The starting design is a helical miniprotein of 89 residues, set against bacterial dihydrofolate reductase.

Target sequence: MISLIVAASTNNVIGARGGLPWKLSSDLKRFKALTMGKPVVMGRLTFESIGRALPGRQNIVITRQAGFVAQGCEVAASLDEALRLAGNADEIMIIGGGEIYRQCLPMADRVYLTRVHTDIDGDTWFPELPEDEWRETWVEHHRADEANVCDYSFFELERVRS

Starting binder: MKKKLSPKAREEAEKGKERVAELFGEPDPELDELVEDLVDAIENDDYSGFIDRARAMLSLVPEEDEDEIIDFIYDFYEEVRREIKKARR

Here is the predicted structure of the unmutated complex.
């Protein structure tokens, strides 16, 4: 099973310049809980942004850059190679960035989406999820509180068989 | 690769390392490096990078310490952002 995990604004922004802090303590916890013990697949820029392998998980970095080395990670030249390195894992977690989400979405089975209920003027977007291809299987709505500055919703979406 | 911090950013990173060491009773080189990484993201106005580095930092602590480290991460974000902007005026 190939799953994408992402937090996106109402207008599908996943990256913004200028420090648009949405303090969502519950989303940080959700990311750890959903990915721990599973293979995580990311692009080179996302790995460089994290700066290290995420503990407790098989880390796979996709890049065509020759000689790229990421300590604690496996390196793949393509999505197909990354999926082979993940092997027979029950669930493979795609953690970004935007280009990797776009490449993986056509073959993804599930999306774990955190919808942050605000509009952001950003520079990186999550791909549209066509309503005739994706069904919400679980949703949990939350109001802002001391630990979360915006209203937010956790979604699980699964690909609809056609 | 080590990131270059401005003098002010380096000062804020050292403060952050001290606070983390106090939270957990001893210095931790992995957490120290992540504190520097957080400051680097803040100095470059890279919120996506900040969140990615926060995820890595949260992964280094046991479940019972998650709330404390999350509070640190977000309080530190606001403090560092304010101090760096103030120094640029």
């Amino acid at each position: 099973m190939i799953s994408l995990i992402v937090a996106a604004s109402t207008n599908n922004v996943i990256g913004a310049r200028g420090g648009l802090p949405w303090k969502l303590s519950s989303d940080l916890k959700r990311f750890k809980a959903l990915t721990m013990g599973k293979p995580v697949v990311m692009g080179r820029l996302t790995f460089e942004s994290i700066g290290r392998a995420l503990p407790g998980r098989q880390n796979i970095v996709i890049t065509r850059q020759a000689g790229f080395v990421a300590q604690g990670c496996e390196v793949a030249a393509s999505l197909d190679e990354a999926l082979r390195l993940a092997g027979n894992a029950d669930e493979i977690m795609i953690i970004g960035g935007g280009e990797i989400y776009r490449q993986c979405l056509p073959m993804a089975d599930r999306v774990y989406l955190t919808r942050v209920h605000t509009d952001i003027d950003g520079d990186t977007w999550f791909p549209e999820l066509p309503e005739d291809e994706w069904r919400e299987t679980w949703v949990e709505h939350h109001r802002a509180d001391e630990a979360n500055v915006c209203d937010y919703s956790f979604f699980e979406l699964e690909r609809v068989r056609s | 690769m080590k990131k270059k911090l401005s003098p002010k950013a380096r000062e804020e990173a050292e403060k952050g390392k001290e606070r983390v060491a106090e939270l957990f009773g001893e210095p931790d080189p992995e957490l120290d490096e992540l504190v520097e990484d957080l400051v680097d993201a803040i100095e470059n106005d890279d919120y996506s990078g900040f969140i990615d580095r926060a995820r890595a930092m949260l992964s280094l602590v046991p479940e019972e310490d998650e709330d404390e480290i999350i509070d640190f991460i977000y309080d530190f974000y606001e403090e560092v952002r304010r101090e760096i902007k103030k120094a640029r005026r």

The binder's third helix lies across target Leu28, Phe31, Ser49, Ile50 and Pro55. Its second helix forms salt bridges with target Arg52, and its fourth with target Lys29 and Lys32. All structures and binding effects here are computed, not measured. Each design alters the parent, meaning the best binder so far.

## Design 1

In p.Asp52Asn+p.Ala56Val, the original aspartate hydrogen-bonds to target Ser49 and touches Ile50, while the alanine touches target Arg52. Binding is predicted to improve over the parent, and both substitutions carry forward. Asparagine keeps the hydrogen bond without the charge, and valine also reaches target Pro55. Either could explain the gain.

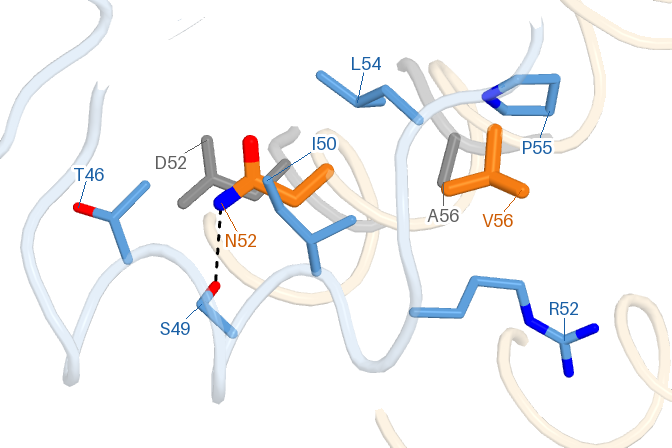
Positions 52 and 56 in p.Asp52Asn+p.Ala56Val (old side chains gray, new orange) near target Ser49, Arg52 and Pro55 (blue). Only one of the repeated predictions is pictured each time, with dashes for its possible hydrogen bonds; the text follows the consensus of the predictions, so the two can differ.

## Design 2

Binder Arg55 rests on target Phe31, and Val56 on target Arg52 and Pro55. For p.Arg55Tyr+p.Val56Ala, we'd expect weaker binding than the parent's. Tyrosine adds contact with target Leu28 and a hydrogen bond to Asp27, but alanine loses Pro55, which may matter more.

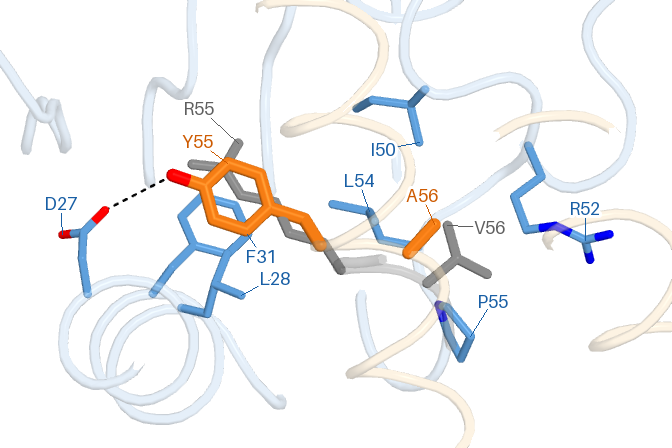
p.Arg55Tyr+p.Val56Ala with target Asp27, Phe31 and Pro55.

## Design 3

p.Leu34Ala+p.Ser59Asp replaces a leucine lying against target Arg52 and a serine that touches target Pro55 and hydrogen-bonds to Arg57. Against the parent, it loses on predicted affinity. Alanine nearly leaves Arg52, while aspartate forms a salt bridge with Arg57. Shedding water from that carboxylate may cost more than the bridge returns.

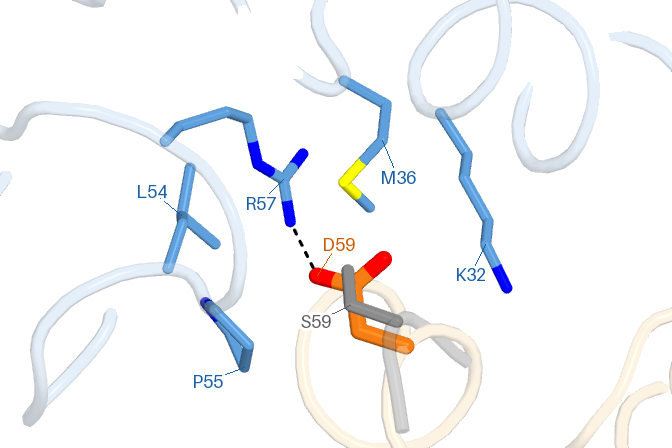
p.Ser59Asp with target Pro55 and Arg57.

## Design 4

p.Arg55Leu+p.Leu60Val alters residues touching target Phe31 and Pro55, respectively. Modelled binding holds steady, so the parent stays. Both contacts survive and leucine adds target Leu28, but binder Glu33 loses its salt bridge to target Arg52. These effects may cancel.

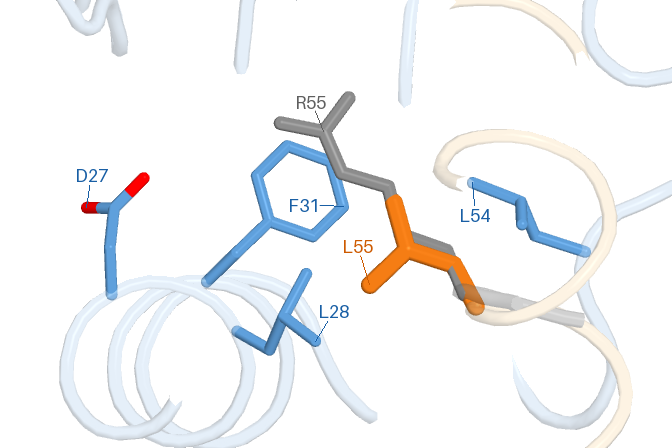
p.Arg55Leu with target Leu28 and Phe31.

## Design 5

Binder Asn52 contacts target Ser49 and Ile50, while Val56 contacts target Arg52 and Pro55. We'd expect p.Asn52Phe+p.Val56Asp to bind far more weakly than the parent. No reliable placement emerges, so contacts cannot explain why. Plausibly, a ring crowds a hydrogen-bonding site, or a charge disrupts nonpolar packing.

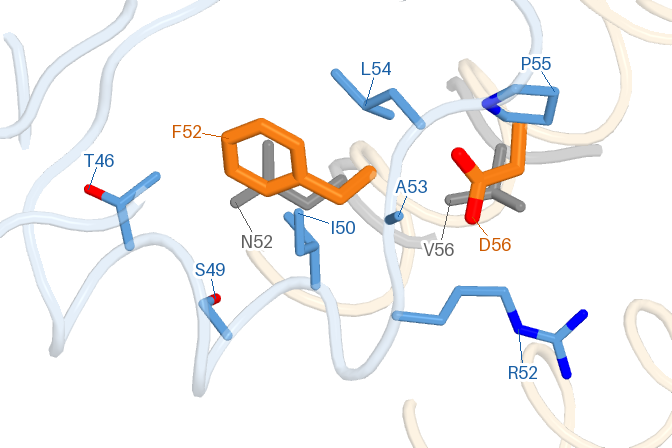
p.Asn52Phe+p.Val56Asp with target Ser49, Ile50, Arg52 and Pro55.

## Design 6

In p.Ile70Tyr+p.Tyr74Asp, the outgoing isoleucine touches target Ser25 and Lys29, and the outgoing tyrosine target Lys23 and Leu28. The variant loses heavily to the parent on predicted affinity. Tyr70 adds target Leu28, but Asp74 trades its predecessor's packing for hydrogen bonds around target Ser25. Binder Asp67 also loses its bridge to target Lys29. Polar bonds seem a poor replacement for the ring at 74.

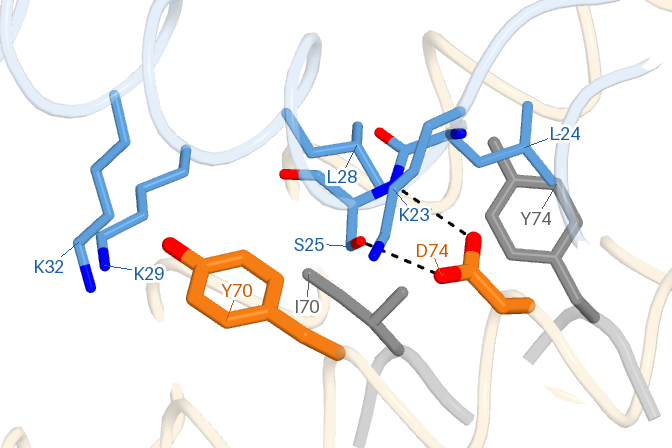
p.Ile70Tyr+p.Tyr74Asp with target Lys23, Ser25, Leu28 and Lys29.

## Design 7

p.Gly49Leu+p.Tyr74Met changes a glycine that only grazes target Ser49 and the ring lying on target Lys23 and Leu28. Computed binding deteriorates versus the parent. Leucine now meets Ser49, but methionine settles against target Ser25 alone. Losing the broad aromatic face probably outweighs the added contact.

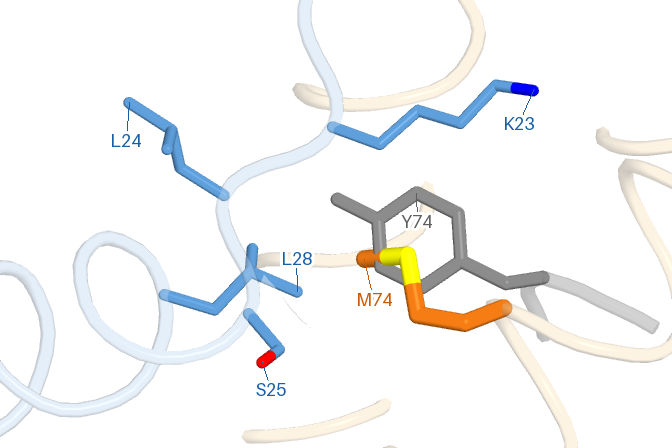
p.Tyr74Met with target Lys23, Ser25 and Leu28.

## Design 8

Binder Glu33 pairs with target Arg52, and Arg53 hydrogen-bonds to the backbone of target Ser49. For p.Glu33Val+p.Arg53Tyr, we'd expect weaker binding than the parent's. Tyrosine preserves the backbone bond and adds target Ile50, whereas valine hardly reaches Arg52. The missing salt bridge is a plausible cause, though tyrosine may contribute.

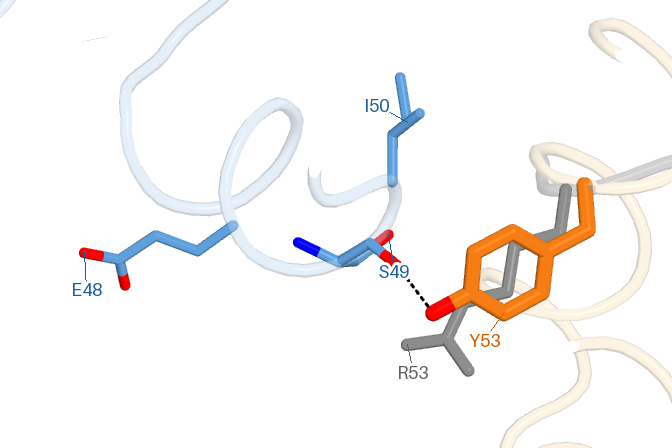
p.Arg53Tyr with target Ser49 and Ile50.

## Design 9

p.Gly49Met+p.Tyr74Phe again replaces the glycine near target Ser49 and the tyrosine on target Lys23 and Leu28. It beats the parent on predicted affinity, and both substitutions are kept. Methionine leans on Ser49, while phenylalanine retains both ring contacts and adds target Ser25. Filling space while preserving the ring likely helps, though their shares are unknown.

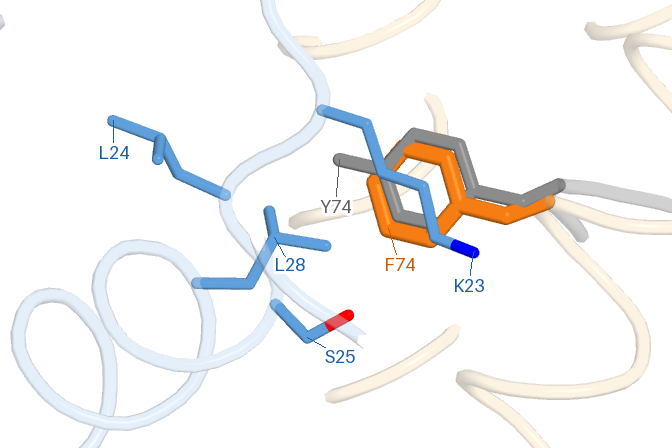
p.Tyr74Phe with target Lys23, Ser25 and Leu28.

## Design 10

p.Arg55Phe+p.Phe74Tyr alters the arginine on target Phe31 and the ring on target Lys23, Ser25 and Leu28. Predicted binding holds level, leaving the parent in place. Phe55 spreads onto target Leu28, Lys32 and Leu54, and Tyr74 exchanges Ser25 for a hydrogen bond to the target Leu24 backbone. Losses elsewhere, including binder Glu33's salt bridge, may offset the extra packing.

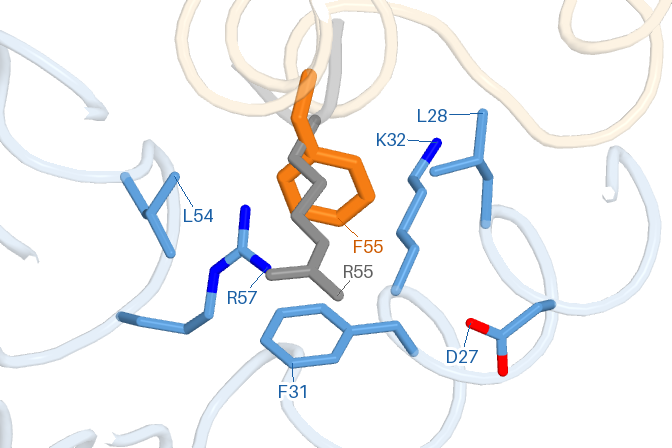
p.Arg55Phe with target Leu28, Phe31, Lys32 and Leu54.

## Design 11

Binder Ser48 only skims target Gly19, Leu20 and Ser49, as Ile51 does target Leu28. We'd expect p.Ser48Lys+p.Ile51Phe to bind more weakly than the parent. Yet lysine now rests on Ser49 and phenylalanine on Leu28, so the contacts leave this result unexplained.

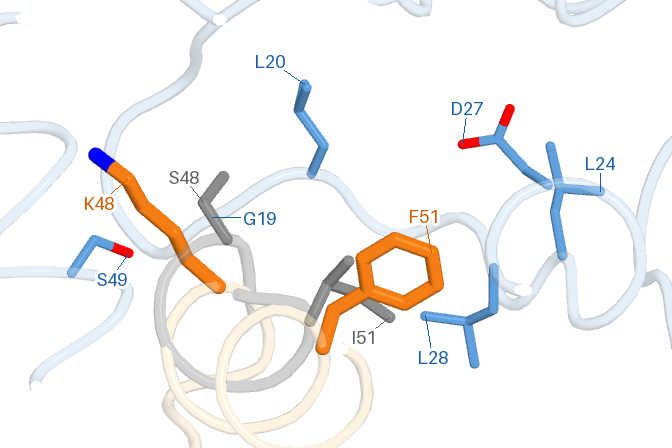
p.Ser48Lys+p.Ile51Phe with target Leu20, Leu28 and Ser49.

## Design 12

In p.Lys15Leu+p.Ile70Leu, the lysine has no lasting target contact, and the isoleucine touches target Ser25 and Lys29. The variant wins on predicted affinity and becomes the parent. Leu70 adds target Leu28, perhaps because its branching fits this surface better. Leu15 remains off the interface, though it could act through the fold.

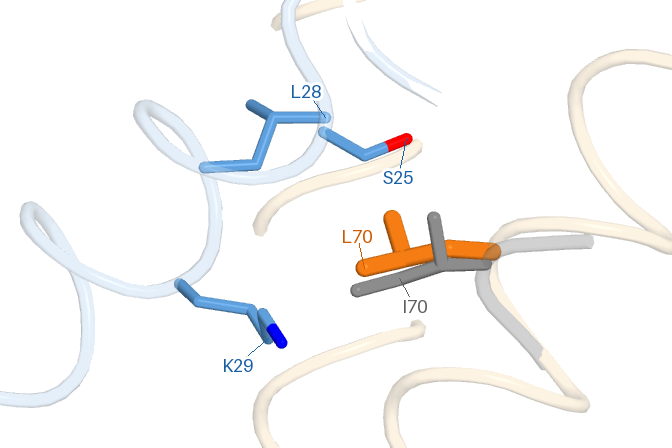
p.Ile70Leu with target Ser25, Leu28 and Lys29.

## Design 13

p.Arg53Trp+p.Leu70His replaces an arginine that here only brushes target Glu48, Ser49 and Ile50, and the leucine on target Ser25, Leu28 and Lys29. Modelled binding deteriorates sharply versus the parent. Tryptophan lies against target Gly51 and Arg52, while histidine hydrogen-bonds to Ser25 but leaves Leu28. Bulk at 53 and polarity at 70 could both hurt.

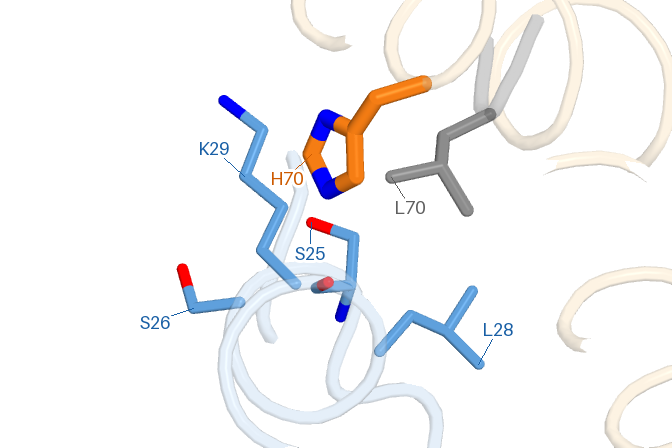
p.Leu70His with target Ser25, Leu28 and Lys29.

## Design 14

Binder Leu34 touches target Arg52, while Tyr47 lies along target Gly19, Leu20 and Trp22, hydrogen-bonding to the Gly18 and Trp22 backbones. For p.Leu34Val+p.Tyr47Leu, we'd expect stronger binding than the parent's, and both substitutions carry forward. Valine scarcely meets Arg52, and leucine keeps only its packing against Trp22. Although binder Arg53 regains target Ile50, the contacts do not readily explain the improvement.

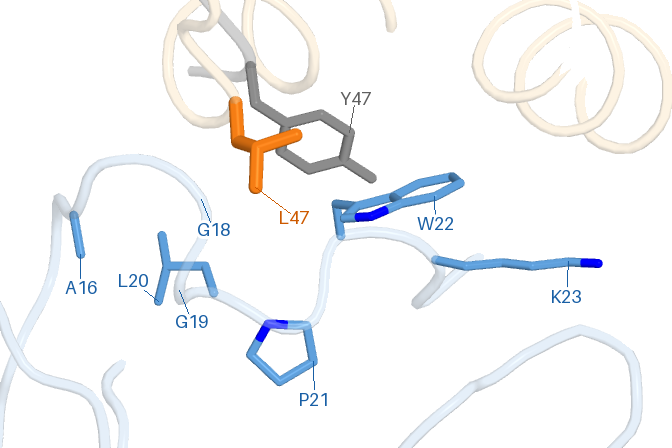
p.Tyr47Leu with target Gly18, Gly19, Leu20 and Trp22.

## Design 15

In p.Arg53Met+p.Glu66Trp, the arginine contacts target Ile50 and the Ser49 backbone, while the glutamate touches target Lys29 and pairs with Lys32. Against the parent, the variant loses by a wide margin on predicted affinity. Its position on the target is too uncertain to read. Removing two charged side chains with polar partners is a possible cause.

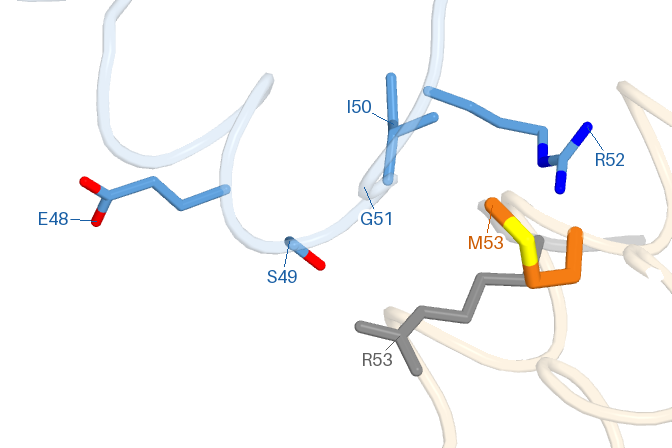
p.Arg53Met with target Ser49 and Ile50.

## Design 16

p.Val56Ala+p.Ser59Asp changes the valine on target Arg52 and Pro55 and the serine contacting target Pro55 and Arg57. Binding is predicted to fall far below the parent's. Aspartate again bridges to Arg57, but binder positions 56 and 60 both lose Pro55. Each substitution appeared in an earlier setback, suggesting that packing here matters more than an added charge pair.

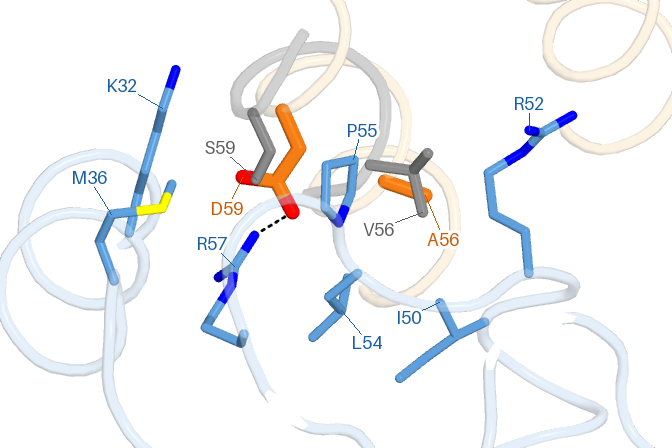
p.Val56Ala+p.Ser59Asp with target Arg52, Pro55 and Arg57.

## What the target wants

The best binder is design 14, predicted to bind far better than the start, with a confidently modelled interface. It carries p.Lys15Leu+p.Leu34Val+p.Tyr47Leu+p.Gly49Met+p.Asp52Asn+p.Ala56Val+p.Ile70Leu+p.Tyr74Phe.

Final binder: MKKKLSPKAREEAELGKERVAELFGEPDPELDEVVEDLVDAIENDDLSMFINRARVMLSLVPEEDEDEILDFIFDFYEEVRREIKKARR

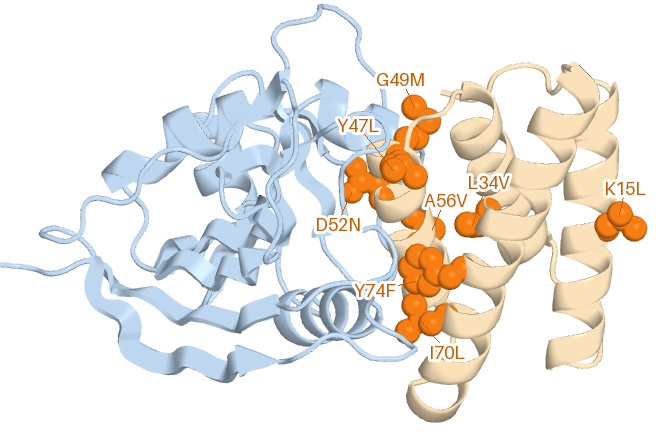
The final complex, with the target pale blue, the binder pale orange and substituted side chains as orange spheres.

Because substitutions came in pairs, each preference is an inference. The predictions favor nonpolar packing on two patches. Binder Val56 and Leu60 cover target Pro55, while Leu58, Leu70 and an aromatic ring at 74 cover target Leu28. Nearby, binder Leu47, Ile51, Phe74 and Tyr77 gather around target Trp22.

They also favor keeping the polar contacts around those patches. Binder Asn52 and Arg53 hydrogen-bond to target Ser49, with Met49 alongside, and the neutral Ser59 bonds to target Arg57. Acidic binder residues meet the target's positive charges: Glu33 and Asp37 at Arg52, Glu66 at Lys32, and Asp67 at Lys29. Binder position 55, over target Phe31, appears to tolerate arginine, leucine or phenylalanine.

The predictions argue against aspartate at binder positions 56, 59 or 74, shrinking Val56, losing the ring at 74, polar rings at 70, bulk at 52, and replacing Arg53. Extra contacts alone do not reliably improve predicted binding.